User: The target is 5-formyltetrahydrofolate cyclo-ligase from Paucilactobacillus.

Target sequence: MLLTKKEARQKIIESLIKVKPAEKQQAENSLYCQLFQTRMWHDAAVVAVTVSQAIEINTEPIIKQAHRENKVVCIPRTLPSWQMEFVELNAQTTLKKTDHQLLEPVGGNVFSADEINLIVVPGVSYTTDGYRLGFGGGYYDRYLASYAGDTISLALPEQQNTEINWPIKQYDIKIKQILVATEED

Starting minibinder: MKTALELLEEKAREIRKEYPGKADASIVVAPDGELYLVVHIDDESEDIEENILYYIRMEDGEVKVKPLFFP

The predicted pose of the binder on its target:
Amino acid sequence: MLLTKKEARQKIIESLIKVKPAEKQQAENSLYCQLFQTRMWHDAAVVAVTVSQAIEINTEPIIKQAHRENKVVCIPRTLPSWQMEFVELNAQTTLKKTDHQLLEPVGGNVFSADEINLIVVPGVSYTTDGYRLGFGGGYYDRYLASYAGDTISLALPEQQNTEINWPIKQYDIKIKQILVATEED
Amino acid sequence: MKTALELLEEKAREIRKEYPGKADASIVVAPDGELYLVVHIDDESEDIEENILYYIRMEDGEVKVKPLFFP
Repeated sequence: MLLTKKEARQKIIESLIKVKPAEKQQAENSLYCQLFQTRMWHDAAVVAVTVSQAIEINTEPIIKQAHRENKVVCIPRTLPSWQMEFVELNAQTTLKKTDHQLLEPVGGNVFSADEINLIVVPGVSYTTDGYRLGFGGGYYDRYLASYAGDTISLALPEQQNTEINWPIKQYDIKIKQILVATEED
Repeated sequence: MKTALELLEEKAREIRKEYPGKADASIVVAPDGELYLVVHIDDESEDIEENILYYIRMEDGEVKVKPLFFP
């Protein structure tokens, strides 16, 4: 079923809200296991990841695992004009909540796109061939346009529903690898 | 005293008034009974698109409608 991007976002976000907590956690555990077994994860010394919210896949276990492996972890900070940068997250990092409840670092060491080996990219939905439907703000779309490193996205089953399709535009971002939760885990 | 549902419906009306013809808002019930207001704002003429969730939180003895944004 082909929907507009707006219709697809709304439908998938509503379904994500309805995922039962135990089922979400089981899917998340499958995804963490898959992520940590990838070559991209193994080879990355610097990993960028969101500080997750609400319906998003919980990224706290990813951050903790990266630190246990002595990787550098970067988290996003929004800038004017829908831009963003990635700032190192360490024991000295001070976080503040924005008016929109985003946790963002205050000050800190900014890592350039060339320094980041792997980005764990958030999204609403993904096609089976790797195109991403974002939340609409365009921050990752703009950042990733000039990023040449590795990208992985983690998908709950609801986020790769082959019955929900949306139009792919010329500049839509293709993620290098999409990991999808398995029921066997 | 307003219910969580009444507060979210009031927020939805405020958003539709602020963005006439350019906002959709709907209330979704999570499995644990928690209510969310799912808002999509799309102004193609300004190349602006936002998705916002609103939820209810008790802060300082008051029931508040809180926004979440996703970059």

Advisor: All structures and binding outcomes here are computed predictions, and none has been measured.

User: What does P67→G do? The binder's P67, in strand 4, only grazes target D99, H100 and Q101.

Advisor: It scores below the starting design. Glycine still brushes H100 and Q101, while binder N51 loses its packing on target I13. Proline may help by restraining the backbone, which glycine leaves flexible.

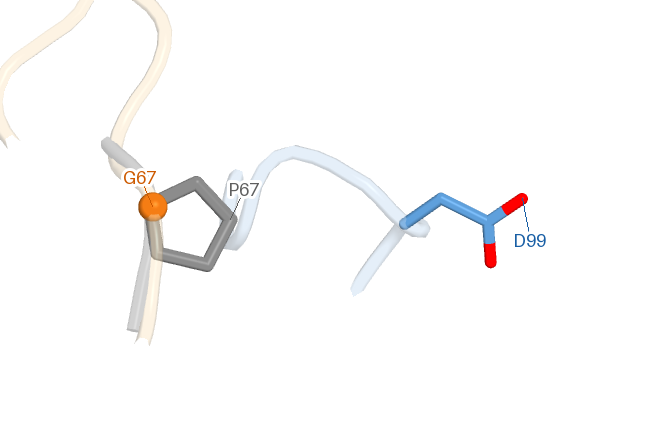
P67→G near target D99, with the old side chain gray, the new one orange and target residues blue. Only one of the repeated predictions is pictured each time, with dashes for its possible hydrogen bonds; the text follows the consensus of the predictions, so the two can differ.

User: What about Y36→L with P67→R? Binder Y36, in strand 2, rests on target I17.

Advisor: The pair is inferior to the start by the score. No reliable pose emerges, so contacts cannot explain the loss or assign it to either mutation.

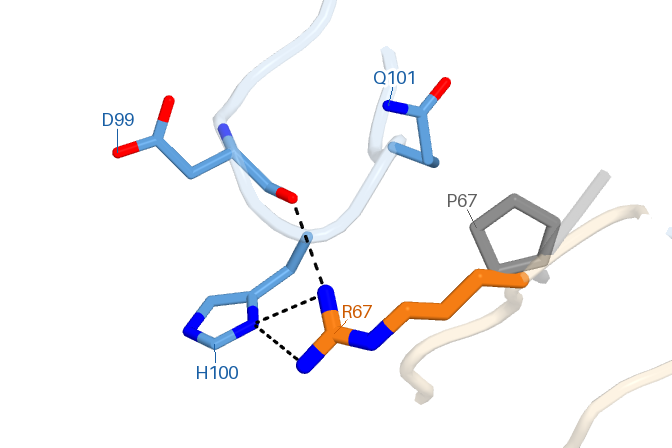
P67→R beside target D99, H100 and Q101.

User: And P31→L with F69→H? Both are in binder loops. P31 lies against target K18 and K20, while F69 packs on target H100 and makes backbone hydrogen bonds to it and Q53.

Advisor: This mutant is predicted to bind far more weakly than the start. Two separate contact sites change at once and the binder's placement becomes uncertain, leaving the cause open.

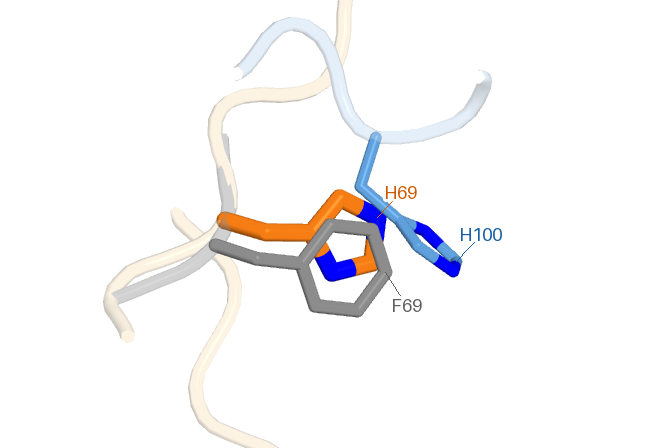
F69→H beside target H100.

User: Binder Y55, in strand 3, and K66, in strand 4, hardly reach target Q101. How do Y55→W and K66→R fare?

Advisor: They are predicted to be tolerated, scoring about level with the start, which remains the best design so far. W55 packs on target A54 and R66 on Q101. Both mutations conserve the side chain's character, and the added contacts bring no evident net gain.

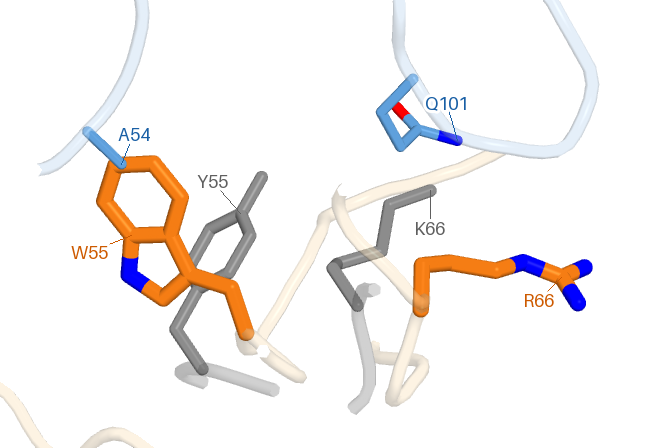
K66→R and Y55→W with target A54 and Q101.

User: What happens with H40→D and Y54→H? Binder H40, in strand 2, leans on target K6, and Y54, in strand 3, has no lasting target contact.

Advisor: The mutant scores below the start. D40 stays against K6 and forms a salt bridge with target R9, while H54 makes no consistent contact. However, binder N51 loses its packing on target I13, and binder F69 its backbone bond to Q53. Those losses may outweigh the new charge pair, though either mutation could be responsible.

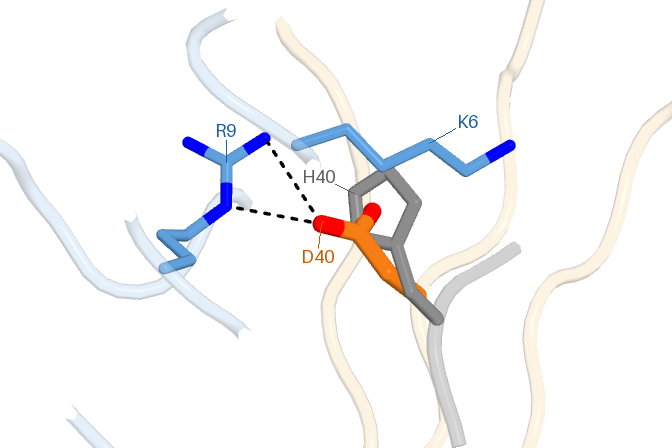
H40→D with target K6 and R9.

User: How about F69→E with F70→L? Next to F69 in the binder's tail, F70 sits against target Q53, I55, E56 and F135.

Advisor: The combination is predicted to be severely damaging relative to the start, and it yields no dependable pose. Removing both aromatic rings and adding a charge plausibly undermines the tail's packing, but the two effects cannot be separated.

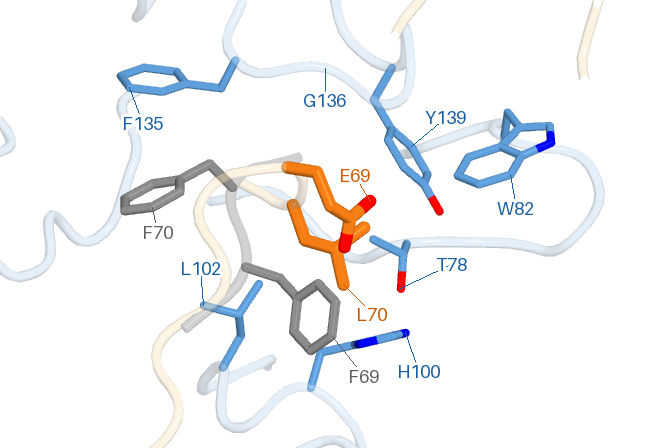
F70→L and F69→E amid target T78, W82, H100, L102, F135, G136 and Y139.

User: What does H40→S do alone, replacing the histidine against target K6?

Advisor: It is superior by the score and becomes the best design so far. Serine keeps the K6 contact and hydrogen-bonds to target Q10. Nearby, binder V38 gains a backbone bond to Q10 and packs on Q10 and E14. A small, neutral side chain probably lets strand 2 settle closer to this target helix.

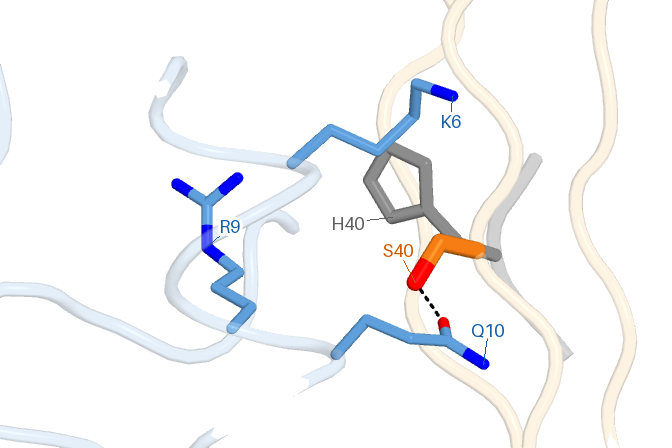
H40→S with target K6, R9 and Q10.

User: With S40 in place, what about V28→H? Binder V28, in strand 1, nestles against target E14, I17 and K18.

Advisor: It scores far below the best design so far. Histidine touches E14 and I17 but loses K18. Despite new contacts elsewhere, binder S26 loses its hydrogen bonds to target Q10 and E14, and V38 its backbone bond to Q10. The larger, polar ring likely disturbs the sheet's fit against the helix.

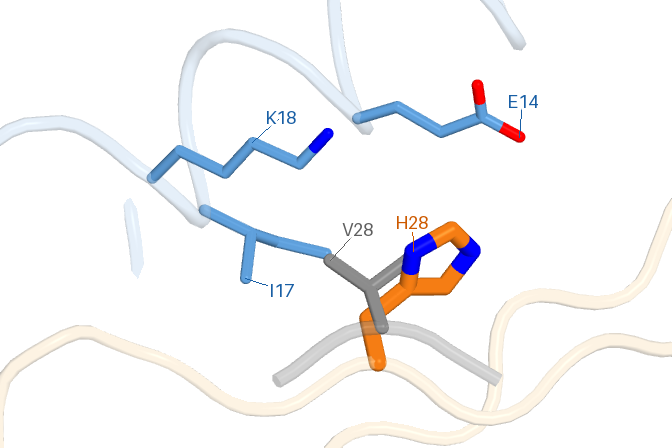
V28→H with target E14, I17 and K18.

User: And N51→D? In the best design so far, this strand 3 residue packs on target R9, I13 and F135.

Advisor: Binding is predicted to be much weaker. The pose shifts, and D51 trades that packing for a salt bridge with R9. Binder E49 loses its own bridge to R9, and S40 its bond to target Q10. Aspartate may compete for the arginine, and it lacks the amide donor that can bond to the F135 backbone, as asparagine does in the starting design.

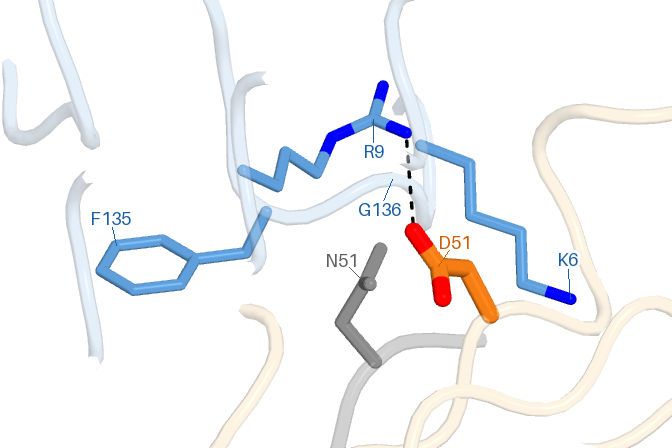
N51→D with target K6, R9, F135 and G136, the old binder overlaid on the new pose.

User: What of S40→Y with P67→R? Binder S40 touches target K6 and bonds to Q10, while P67 skims H100 and Q101.

Advisor: This mutant is far inferior to the best design so far by the score. Y40 packs on Q10 without the hydrogen bond or the K6 contact, and binder V38 loses its hold on Q10. R67 remains peripheral. Crowding by tyrosine would fit the serine result, but the loss of proline may also contribute.

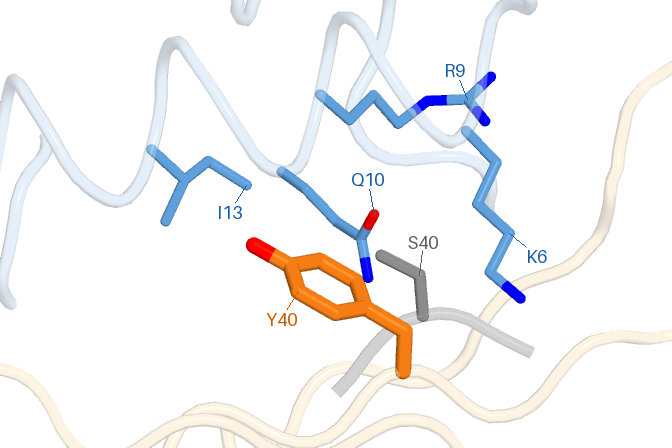
S40→Y with target K6, R9, Q10 and I13.

User: How do E49→D and L68→F fare? Binder E49, in strand 3, pairs with target R9 and packs on G136. L68, in strand 4, rests on target Q101.

Advisor: Together they score below the best design so far. The shorter D49 keeps the salt bridge but loses G136, and F68 moves to target Q53 and A54. Losing the contact with the G136 loop could matter, although neither mutation is isolated.

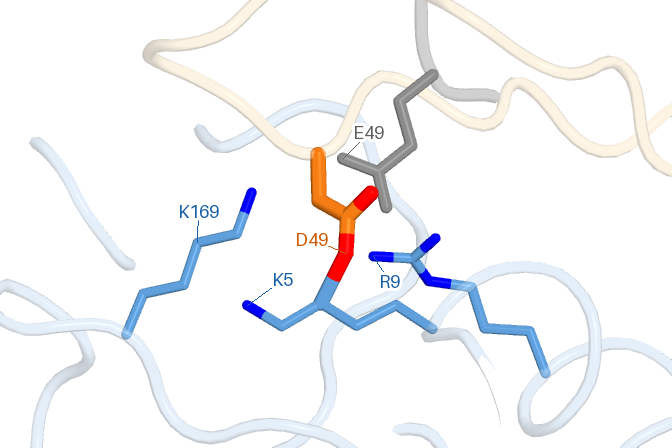
E49→D with target K5, R9 and K169, the old binder overlaid on the new pose.

User: What about P31→R? This binder proline currently meets target K18, K20 and P21.

Advisor: It is predicted to be damaging. Arginine keeps K18 and K20 but loses P21, and binder V38 loses its contacts with target Q10 and E14. Salt bridges appearing elsewhere do not compensate. Proline may shape the loop, and a positive charge is probably unwelcome beside lysines.

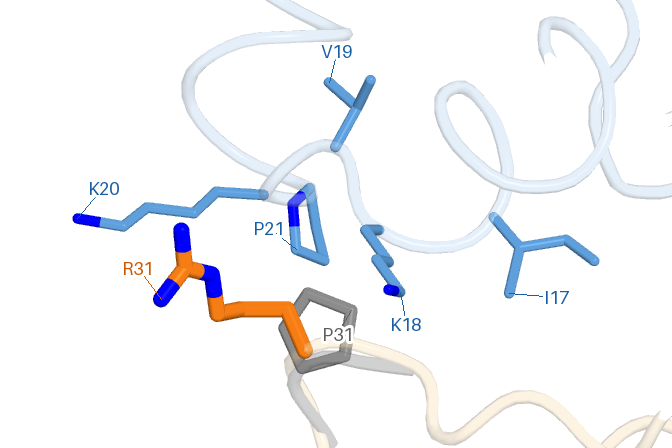
P31→R with target I17, K18, V19, K20 and P21.

User: And Y36→W with E49→T? Binder Y36 rests on target I17, and E49 contacts R9 and G136.

Advisor: This mutant scores above the best design so far, so both mutations are carried forward. W36 spans target I17 and A54. T49 gives up the R9 salt bridge but forms backbone-to-backbone hydrogen bonds with target G136 and G137, and binder D42 gains a salt bridge with K6. The broader ring and the backbone pairing may each help, and the E49 bridge appears dispensable.

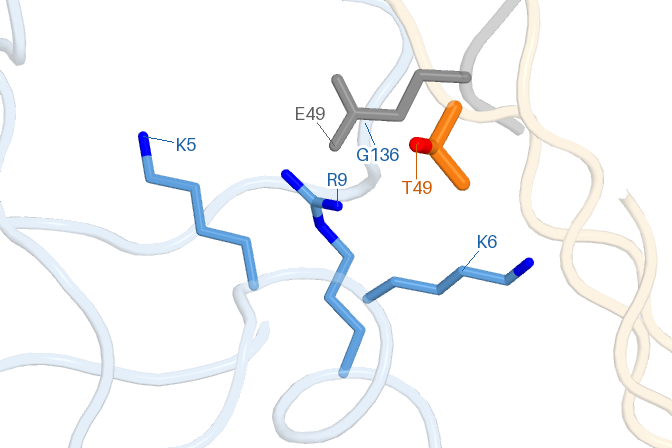
E49→T with target K5, K6, R9 and G136.

User: What do L68→S and F69→Q do? Binder L68 now only brushes target Q53, A54, H100 and Q101. F69 packs on H100, and its backbone bonds to Q53.

Advisor: The result is far inferior to the best design so far by the score. S68 hydrogen-bonds to Q53, and Q69 bonds to and packs on H100, but the backbone bond to Q53 is gone. The new polar contacts apparently cannot replace that bond and the hydrophobic surface. Every mutant lacking F69 scores far lower, though each carries a second mutation.

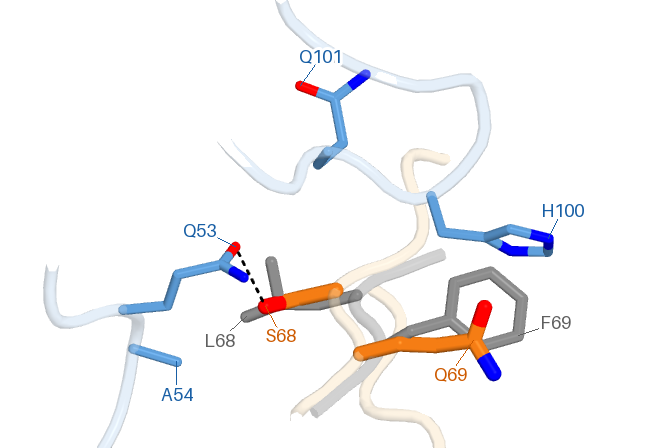
F69→Q and L68→S with target Q53, A54, H100 and Q101.

User: How about L68→I with P71→L? Binder L68 makes those same glancing contacts, and the C-terminal P71 packs on target T78, L102 and Y139.

Advisor: The mutant is predicted to bind more tightly than the best design so far, and both mutations are kept. I68 packs on target Q53 and A54. L71 keeps L102 and Y139, loses T78, and reaches P76 and Y140. Leucine probably fills this hydrophobic pocket more fully, though isoleucine may share the credit.

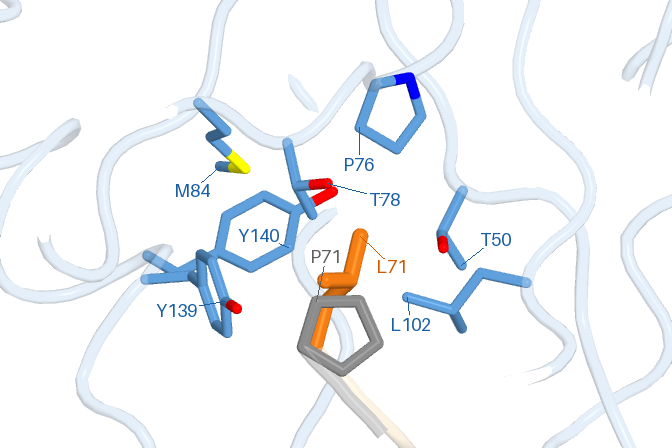
P71→L with target T50, P76, T78, M84, L102, Y139 and Y140.

User: Which design is best overall?

Advisor: That last mutant, which carries Y36→W, H40→S, E49→T, L68→I and P71→L. It scores far above the start, and its interface is modelled with confidence.

Final sequence: MKTALELLEEKAREIRKEYPGKADASIVVAPDGELWLVVSIDDESEDITENILYYIRMEDGEVKVKPIFFL

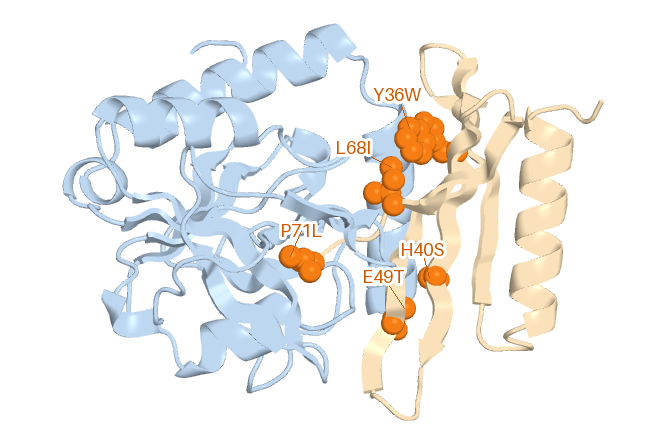
The final complex, with the target pale blue, the binder pale orange and side chains that differ from the start as orange spheres.

User: What does this target want from a binder?

Advisor: The predictions favor a sheet lying snugly along the target helix from K6 to K18. On the binder, that means compact valines at 28 and 38, a small neutral serine at 40, and S26 bonding to target Q10 and E14. Acidic D24 and D42 pair with target K6, and P31 meets K18 and K20. At the target's F135–G137 loop, they favor neutral N51 and backbone pairing from T49, whose benefit is seen only together with W36 on target I17.

They also favor a hydrophobic binder tail: I68 on target Q53 and A54, F69 on H100, F70 on I55, E56 and F135, and L71 among P76, L102, Y139 and Y140. Much of the evidence here comes from paired mutations.

The predictions argue against bulk at binder positions 28 and 40, a positive charge at 31, a negative charge at 51, glycine at 67 and polar replacements in the tail. A new salt bridge is not enough when the packing and hydrogen bonds around it are lost.